The target is a DUF1150 family protein from an unclassified Cellvibrio, possibly a single domain of it.

Target sequence: MSESITYALKVIPDDKEIPCHLSELKKDDLFYLVQASKKSELLVATDNAFQSNVNGQTIWSIPHEAHA

Starting antibody Fv, with VH and VL each numbered sequentially: VH: EVQLVESGGGLVQPGGSLRLSCAASGFSFDASTMNWVRQAPGKGLEWVGEILREKKGYTTHYAESVKGRFTISRDDSKNSLYLQMNSLKTEDTAVYYCARKPQWIFFHGQFIMINSPWGQGTTVTVSS VL: DIVMTQTPLSLSVTPGQPASISCKSSQSLLANYDRNLLNWVLQKPGQSPQRLIYEASNRLSGVPDRFSGSGSGTDFTLKISRVEAEDVGVYYCMQTLSPWTFGQGTKLEIK

This is the structural model for those sequences.
């Protein structure tokens, strides 16, 4: 199972997409989530990314909804 | 505690108008897309329409059965959602619910839904 | 519009026995990231609807594990492993790929 690595493509002016770590996402950012070359629908962050600790491992989370 | 409370239902004659309200609390109303859903007596659920957030221009979409007659609006400063119903027909008789479009958290590789309760409903009866 | 078809439309079940409800959609509900945009909703007598399952198989917090959902694409199933008296009500499948549409409902009763 792979799955492993998930990153964001943050959308900026001129429809450019910039790869970034989930921790860099802020409220109202437009982005896609990408895992194993699969790209989500366009999303909008509803709050800043936040971290939590699960068994000693830092996990970053991003609250969101579908942009459309 | 998340709450949605509908009000404004009542008895109205065909061709009449009625305005429903939904008071929201316990969540970021201004960050939420809101929906109206109705249920005719003894029948199933039917989506009525939605209104998007301010950053999406408060864009609205409606079911074909109500388009042109119903208008959804919101007042984010009052955490309130509204449904203006004009040119009412007997087939508009229903309990009307407001409902929040679900939001999500992407956590540990998974999409987790943030709970999205429905209101308790307000009854509209359109009858001669 | 995406048409949702539920079967059966009613069930009468002895307490402790299983129940199974089928939902078929007129179009695939499989979205990007392999997400099936299908919810199961319960309306208990005299109450407003409440969501039980999202994305075909994920239980919401507080939903007992005797409820399980499965399926992908156009065919989905809700199972209750052991029906209890509090499970009485009408179950709807609901798609969220497009403007929401609902199945006709399945009324679950205890016999």
């Amino acid at each position: 199972m792979s799955e492993s690595i998930t990153y964001a493509l943050k959308v900026i002016p001129d429809d450019k997409e910039i790869p970034c770590h989930l921790s860099e996402l802020k409220k109202d950012d437009l982005f896609y989530l990408v895992q194993a070359s699969k790209k989500s629908e366009l999303l909008v962050a509803t709050d800043n990314a936040f971290q939590s600790n699960v068994n000693g491992q830092t996990i970053w989370s991003i609250p969101h909804e579908a942009h459309a | 505690e998340v709450q949605l409370v509908e009000s404004g239902g009542g008895l109205v004659q065909p061709g009449g108008s009625l305005r429903l309200s939904c008071a929201a609390s316990g969540f970021s109303f201004d960050a939420s897309t809101m929906n109206w859903v109705r249920q005719a007596p003894g029948k199933g659920l039917e989506w009525v329409g939605e209104i998007l957030r301010e950053k999406k221009g408060y864009t609205t979409h409606y079911a074909e059965s109500v388009k042109g007659r119903f208008t959804i609006s919101r007042d984010d400063s009052k955490n309130s959602l509204y449904l203006q119903m004009n040119s009412l027909k007997t087939e508009d008789t229903a309990v009307y619910y407001c409902a929040r479009k679900p939001q999500w958290i992407f956590f540990h590789g998974q999409f987790i839904m943030i709970n999205s309760p429905w209101g308790q409903g307000t009854t509209v009866t359109v009858s001669s | 519009d995406i048409v949702m078809t539920q079967t059966p439309l009613s069930l009468s079940v002895t307490p402790g026995q299983p129940a199974s409800i089928s939902c078929k959609s007129s179009q695939s509900l499989l979205a990007n990231y392999d997400r099936n945009l299908l919810n199961w909703v319960l309306q208990k007598p005299g109450q407003s609807p409440q969501r039980l399952i999202y994305e075909a198989s994920n239980r919401l917090s507080g939903v007992p594990d005797r409820f399980s959902g499965s399926g992908s694409g156009t065919d989905f199933t809700l199972k209750i492993s052991r029906v209890e008296a509090e499970d009485v009500g009408v179950y709807y499948c609901m798609q969220t790929l497009s403007p929401w549409t609902f199945g006709q409902g399945t009324k679950l009763e205890i016999k």

All structures and effects described here come from comparing computed models of the complex, and none has been measured.

## Variant 1: VL Y33Q

The first mutation replaces a tyrosine in CDR-L1 with glutamine. In the starting design, VL Y33 lies against target L33, V34 and Q35 and the target loop residues K38 and S40. Under the Y33Q variant, interaction with the target is predicted to be essentially unaffected, and the starting design remains the best design so far.

The glutamine hydrogen-bonds to target Q35 and the backbone of K38, and rests against K39 and S40. VH F106 and the backbone of VH G109 also reach target Q35, while VH I105 loses touch with target P63. The new polar contacts seem to repay the lost packing with little left over.

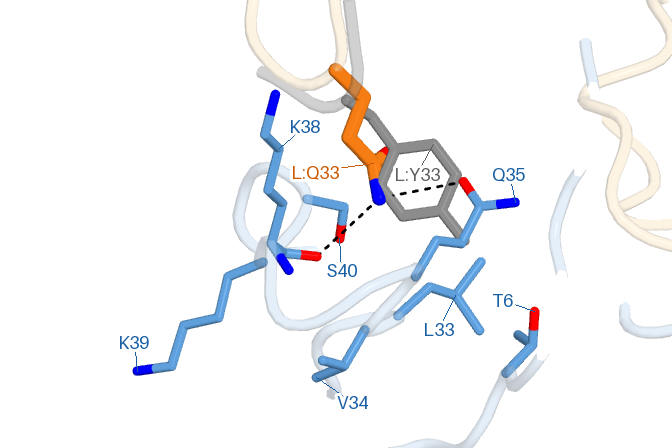
VL Y33Q is shown with the old side chain in gray, the new one in orange and target residues, including Q35, K38, K39 and S40, in blue. Each close-up shows one of several predicted models, with close polar atoms joined by dashes; the text counts only contacts that most of the models share.

## Variant 2: VH W104N

VH W104, in CDR-H3, leans on target H64, and the two residues are also hydrogen-bonded through their backbones. This variant puts a small, polar asparagine in its place. Carrying W104N, the binder is expected to attach less firmly, so the tryptophan stays.

The modelling yields no reliable placement of this variant, so its contacts cannot be read. Asparagine could in principle form the same backbone bond, which suggests that a ring at this position adds useful packing or helps hold the backbone in place.

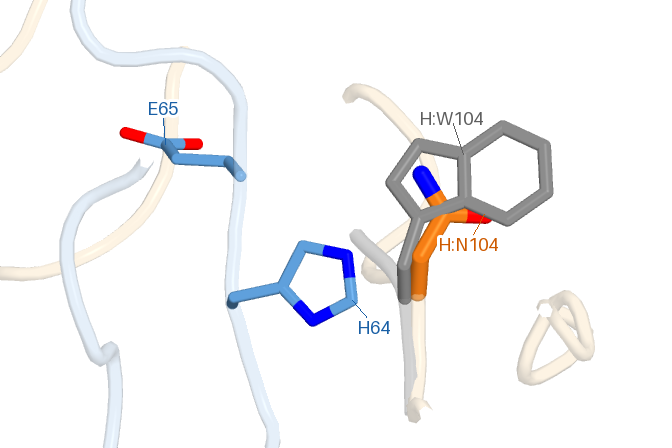
VH W104N is shown beside target H64 and E65.

## Variant 3: VH F111L

Further along CDR-H3, VH F111 touches L33 and H64, both in strands of the target. Leucine keeps the position hydrophobic but is smaller and has no ring. Variant F111L is predicted to be strongly affinity-lowering and is not carried forward.

The modelled complex is too uncertain to show what the leucine does. A plausible inference is that spanning target L33 and H64 takes the reach and flat face of phenylalanine.

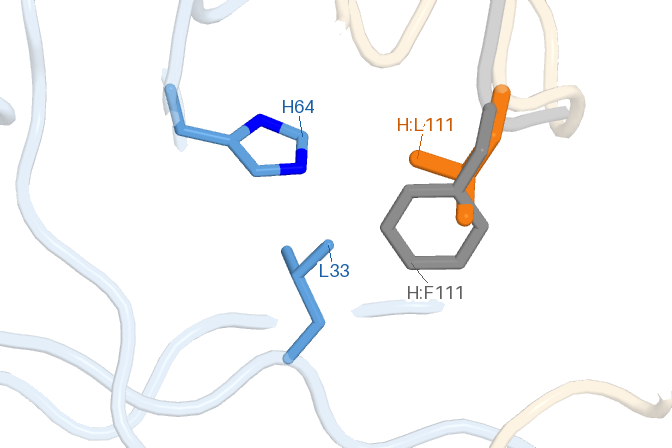
VH F111L appears with target L33 and H64.

## Variant 4: VH F106M

The ring of VH F106, also in CDR-H3, sits among target T6, L22 and L33, while its backbone hydrogen-bonds to that of target I62. Here it becomes a flexible methionine. F106M is computed to be highly unfavorable for binding, and the phenylalanine is retained.

No dependable binding geometry emerges for this variant. The largely nonpolar patch on the target may need a rigid ring to fill it, with hydrophobicity alone being insufficient.

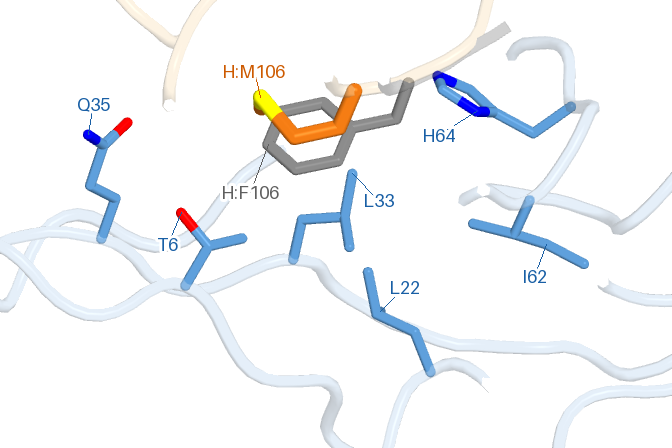
VH F106M is drawn among target residues including T6, L22, L33 and I62.

## Variant 5: VL Y33L

This variant returns to VL Y33, which contacts target L33, V34, Q35, K38 and S40, and substitutes leucine. Under Y33L, interaction with the target is predicted to be strongly favored. It becomes the best design so far, and later variants inherit it.

The leucine nestles against target Q35, K38, K39 and S40. Next door, VL N32 gains hydrogen bonds to the backbone of target K39 and S40, and the backbone of VH G109 bonds to target Q35. A compact, nonpolar side chain probably lets CDR-L1 settle against the target loop. Glutamine also brings the VH G109 bond without a net gain, so the leucine's fit and the VL N32 bonds are the likelier explanation.

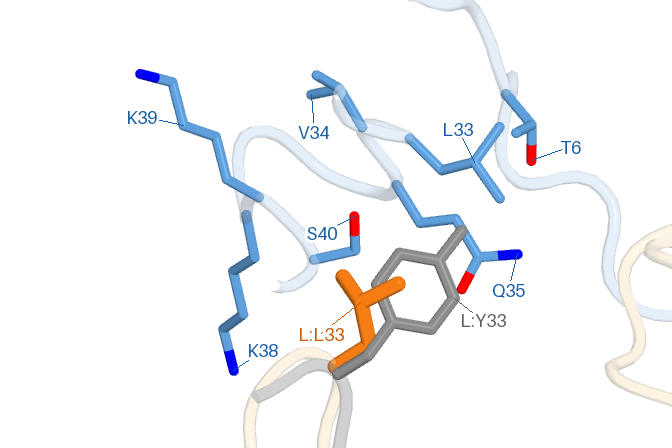
VL Y33L is shown against target residues including Q35, K38, K39 and S40.

## Variant 6: VL R35S

In the best design so far, VL R35 of CDR-L1 forms a salt bridge with target E41. Serine removes both its charge and its length. Carrying R35S, the binder is predicted to attach far less firmly, and the mutation is dropped.

The serine makes no lasting contact with the target, and VL N32 loses its hydrogen bond to the backbone of target K39. The salt bridge therefore appears to matter beyond its own attraction, by holding CDR-L1 in position along the target loop.

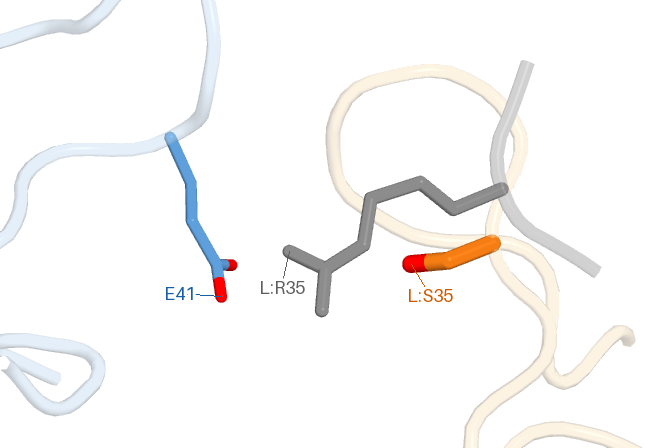
VL R35S is shown opposite target E41.

## Variant 7: VH W104Y

VH W104, which rests on target H64 and pairs with its backbone, now becomes tyrosine. Variant W104Y is modelled as affinity-enhancing, and it joins VL Y33L in the best design so far.

Tyrosine keeps the packing and the backbone pairing, and adds a further backbone-mediated hydrogen bond with target H64. The surrounding interface also rearranges. VH D30 forms a salt bridge with target K27, VH A31 meets target T46, and the backbone of VH T33 bonds to target E65. In exchange, the salt bridges from VH R53 to target E65 and from VL D34 to target K38 disappear, as does the bond from VH K56 to the backbone of target H67. Taken with the asparagine result, this suggests that the position suits an aromatic residue, and that the smaller ring lets VH seat more comfortably.

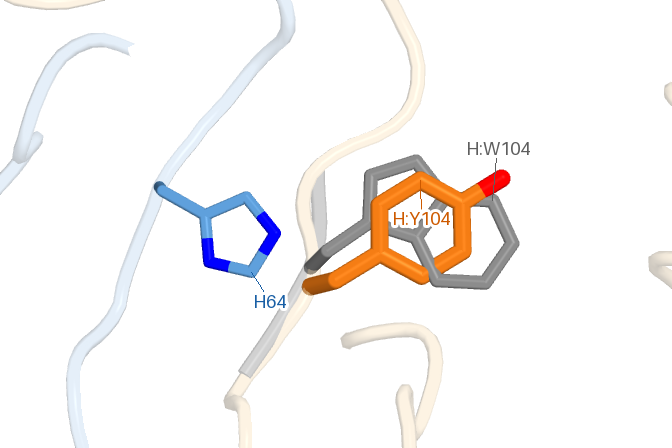
VH W104Y is drawn next to target H64.

## Variant 8: VH F106Q

At this stage VH F106 contacts target T6, L22, L33 and Q35 and pairs with the backbone of target I62. The mutation introduces a polar glutamine. F106Q is predicted to be unfavorable for binding and is not kept.

Of those contacts, glutamine retains only target T6. Nearby, VH Q103 switches its hydrogen bond from target E65 to T46, VH I105 and I114 pick up target S61 and P63 respectively, and VH H108 leaves target I59. These shifts apparently cannot make up for the lost backbone bond and the lost contact with the target leucines.

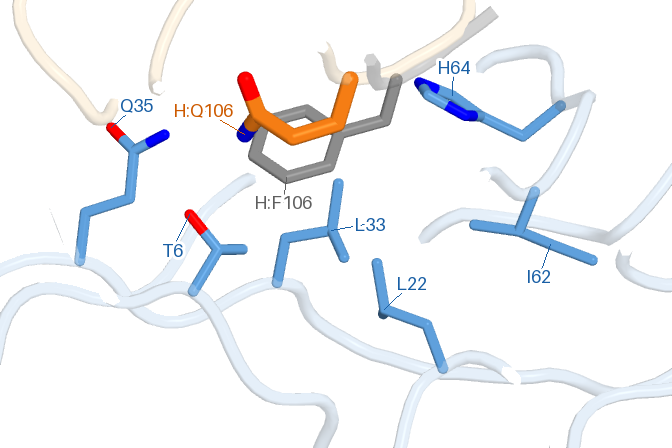
VH F106Q appears with target residues including T6, L22, L33 and I62.

## Variant 9: VH Q103Y

VH Q103, in CDR-H3, lies against target T46 and H64 and hydrogen-bonds to target E65. This variant exchanges it for tyrosine. Under Q103Y, interaction with the target is expected to be strongly disfavored, so the glutamine stays.

The tyrosine touches target P63 instead. VH D30, A31 and T33 lose the contacts they gained with W104Y, although VH K56 regains the backbone of target H67 and VL D34 regains target K38. The ring is probably too bulky for the space that glutamine occupies, and may push CDR-H1 away from the target.

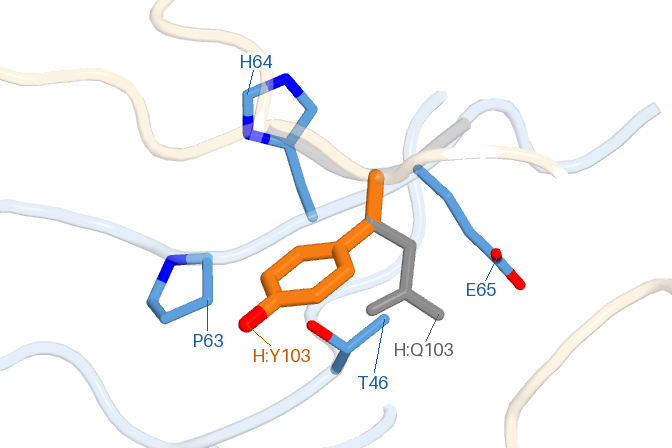
VH Q103Y is shown with target T46, P63, H64 and E65.

## Variant 10: VH F107T

VH F107, in CDR-H3, makes hydrophobic contact with the target strand residues V54 and I59. It is replaced by threonine, which is small and carries a hydroxyl. With F107T, the binder is predicted to attach more firmly, and the mutation is added to the best design so far.

Threonine gives up that packing and hydrogen-bonds to target S61, while VH F106 loses its contact with target Q35. The new bond may account for the gain. Threonine also favors an extended backbone, which could support the pairing of neighboring VH F106 with target I62.

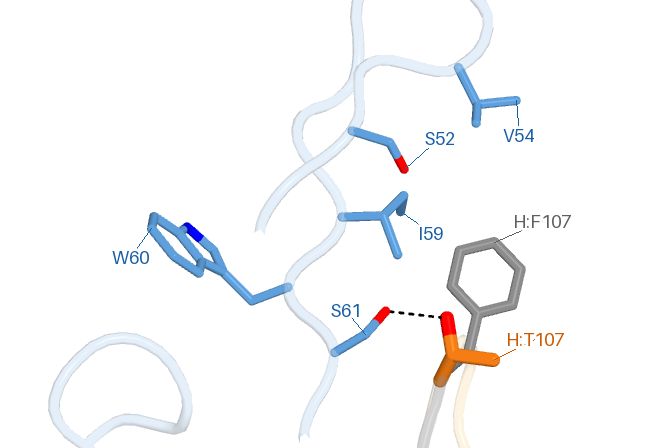
VH F107T is drawn near target residues including V54, I59 and S61.

## Variant 11: VH H108G

The next CDR-H3 residue, VH H108, rests on target I59. Glycine removes its side chain altogether. Variant H108G is computed to be roughly affinity-preserving, and the best design so far keeps its histidine.

Glycine only grazes target I59. The histidine's contact thus seems to contribute little, even though it lies close to positions that are sensitive to change.

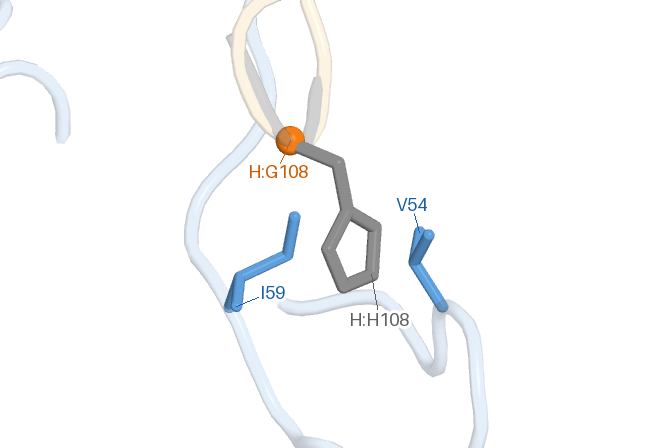
VH H108G is shown beside target V54 and I59.

## Variant 12: VH S28N

VH S28, in CDR-H1, makes only glancing contact with target K27 and T46. Asparagine extends the side chain and adds an amide. S28N is predicted to be about neutral for binding and is not adopted.

The asparagine lies against target K27 and hydrogen-bonds to the backbone of target T46. These added contacts do not explain the flat result, although a polar bond at the rim of an interface often just replaces one made with water.

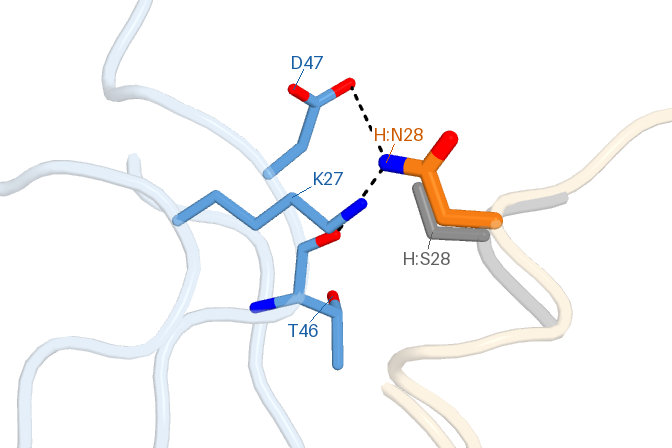
VH S28N appears with target K27, T46 and D47.

## Variant 13: VH F106L

VH F106, still seated among target T6, L22 and L33 and paired with the backbone of target I62, is changed to leucine. Under the F106L variant, interaction with the target is modelled as strongly disfavored, and the phenylalanine remains.

Leucine keeps all of these contacts and also packs against target I62, so the contacts alone do not explain the loss. Since methionine and glutamine also fare worse than phenylalanine, the site probably depends on the size and flat shape of the ring. Touching the same neighbors need not mean filling the space equally well.

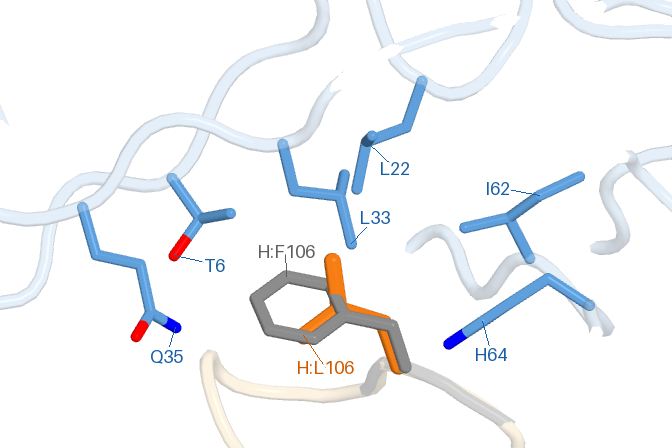
VH F106L is shown among target residues including T6, L22, L33 and I62.

## Variant 14: VH T33N

VH T33, in CDR-H1, hydrogen-bonds to target E65 through both its backbone and its side chain. Here it becomes asparagine. Carrying T33N, the binder is expected to attach with about equal firmness, so the threonine is left in place.

Asparagine keeps a side-chain bond to target E65 but not the backbone one. VH R53 moves its salt bridge from target D28 to E65, and VH K56 gains a salt bridge with target E65 and a bond to the backbone of target A66. Meanwhile VH D30 and A31 lose target K27 and T46. This polar region appears to allow alternative arrangements of similar worth.

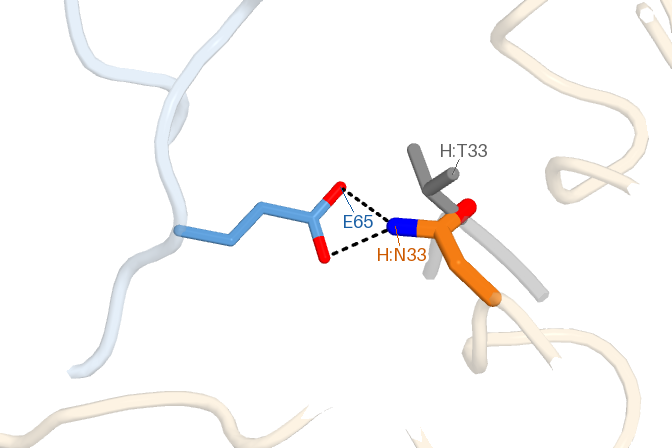
VH T33N is drawn facing target E65.

## Variant 15: VH R53Y

VH R53, in CDR-H2, forms a salt bridge with target D28 and lies against target V44. The mutation puts an uncharged tyrosine there. Variant R53Y is predicted to be affinity-lowering and is set aside.

Tyrosine still touches target V44, but the salt bridge is gone. VH K55 gains contact with target L30 and a bond to the backbone of target D28, and VH K101 reaches target E65. These additions seem not to replace a positive charge beside an acidic part of the target.

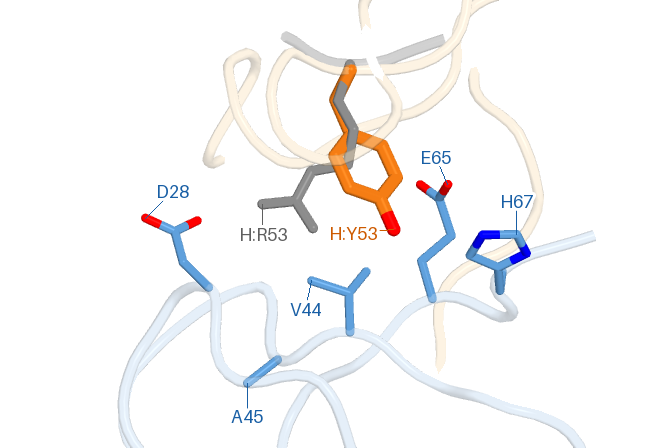
VH R53Y is shown with target residues including D28, V44 and E65.

## The resulting design

The best design overall carries VL Y33L and VH W104Y/F107T. It is predicted to bind far better than the starting design, and its interface is modelled with confidence.

Final sequence: VH: EVQLVESGGGLVQPGGSLRLSCAASGFSFDASTMNWVRQAPGKGLEWVGEILREKKGYTTHYAESVKGRFTISRDDSKNSLYLQMNSLKTEDTAVYYCARKPQYIFTHGQFIMINSPWGQGTTVTVSS VL: DIVMTQTPLSLSVTPGQPASISCKSSQSLLANLDRNLLNWVLQKPGQSPQRLIYEASNRLSGVPDRFSGSGSGTDFTLKISRVEAEDVGVYYCMQTLSPWTFGQGTKLEIK

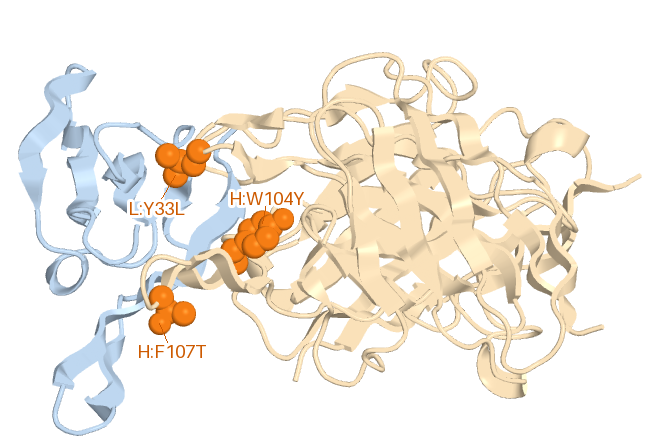
The whole final complex is shown with the target in pale blue, the binder in pale orange and the side chains that differ from the start as orange spheres.

## What this target wants from a binder

The predictions favor a CDR-H3 that pairs its backbone with the target strand at I62 and H64 and places rings at particular sites. Phenylalanine is preferred at VH 106, against target T6, L22 and L33, and at VH 111, against target L33 and H64. VH 104 suits an aromatic residue, with tyrosine ahead of tryptophan. Slimmer polar residues do better than the rings tried at VH 103, where glutamine bonds to target E65, and at VH 107, where threonine bonds to target S61.

Around that core, the models favor a compact, nonpolar leucine at VL 33, with VL N32 bonding to the backbone of target K39 and S40. They also favor arginine at VL 35 and VH 53, opposite target E41 and D28 respectively. VH 28, 33 and 108 each tolerate the one substitution tried.

The changes to avoid, on these predictions, are removing the ring at VH 104, 106 or 111, adding a bulky ring at VH 103, and giving up the positive charge at VL 35 or VH 53.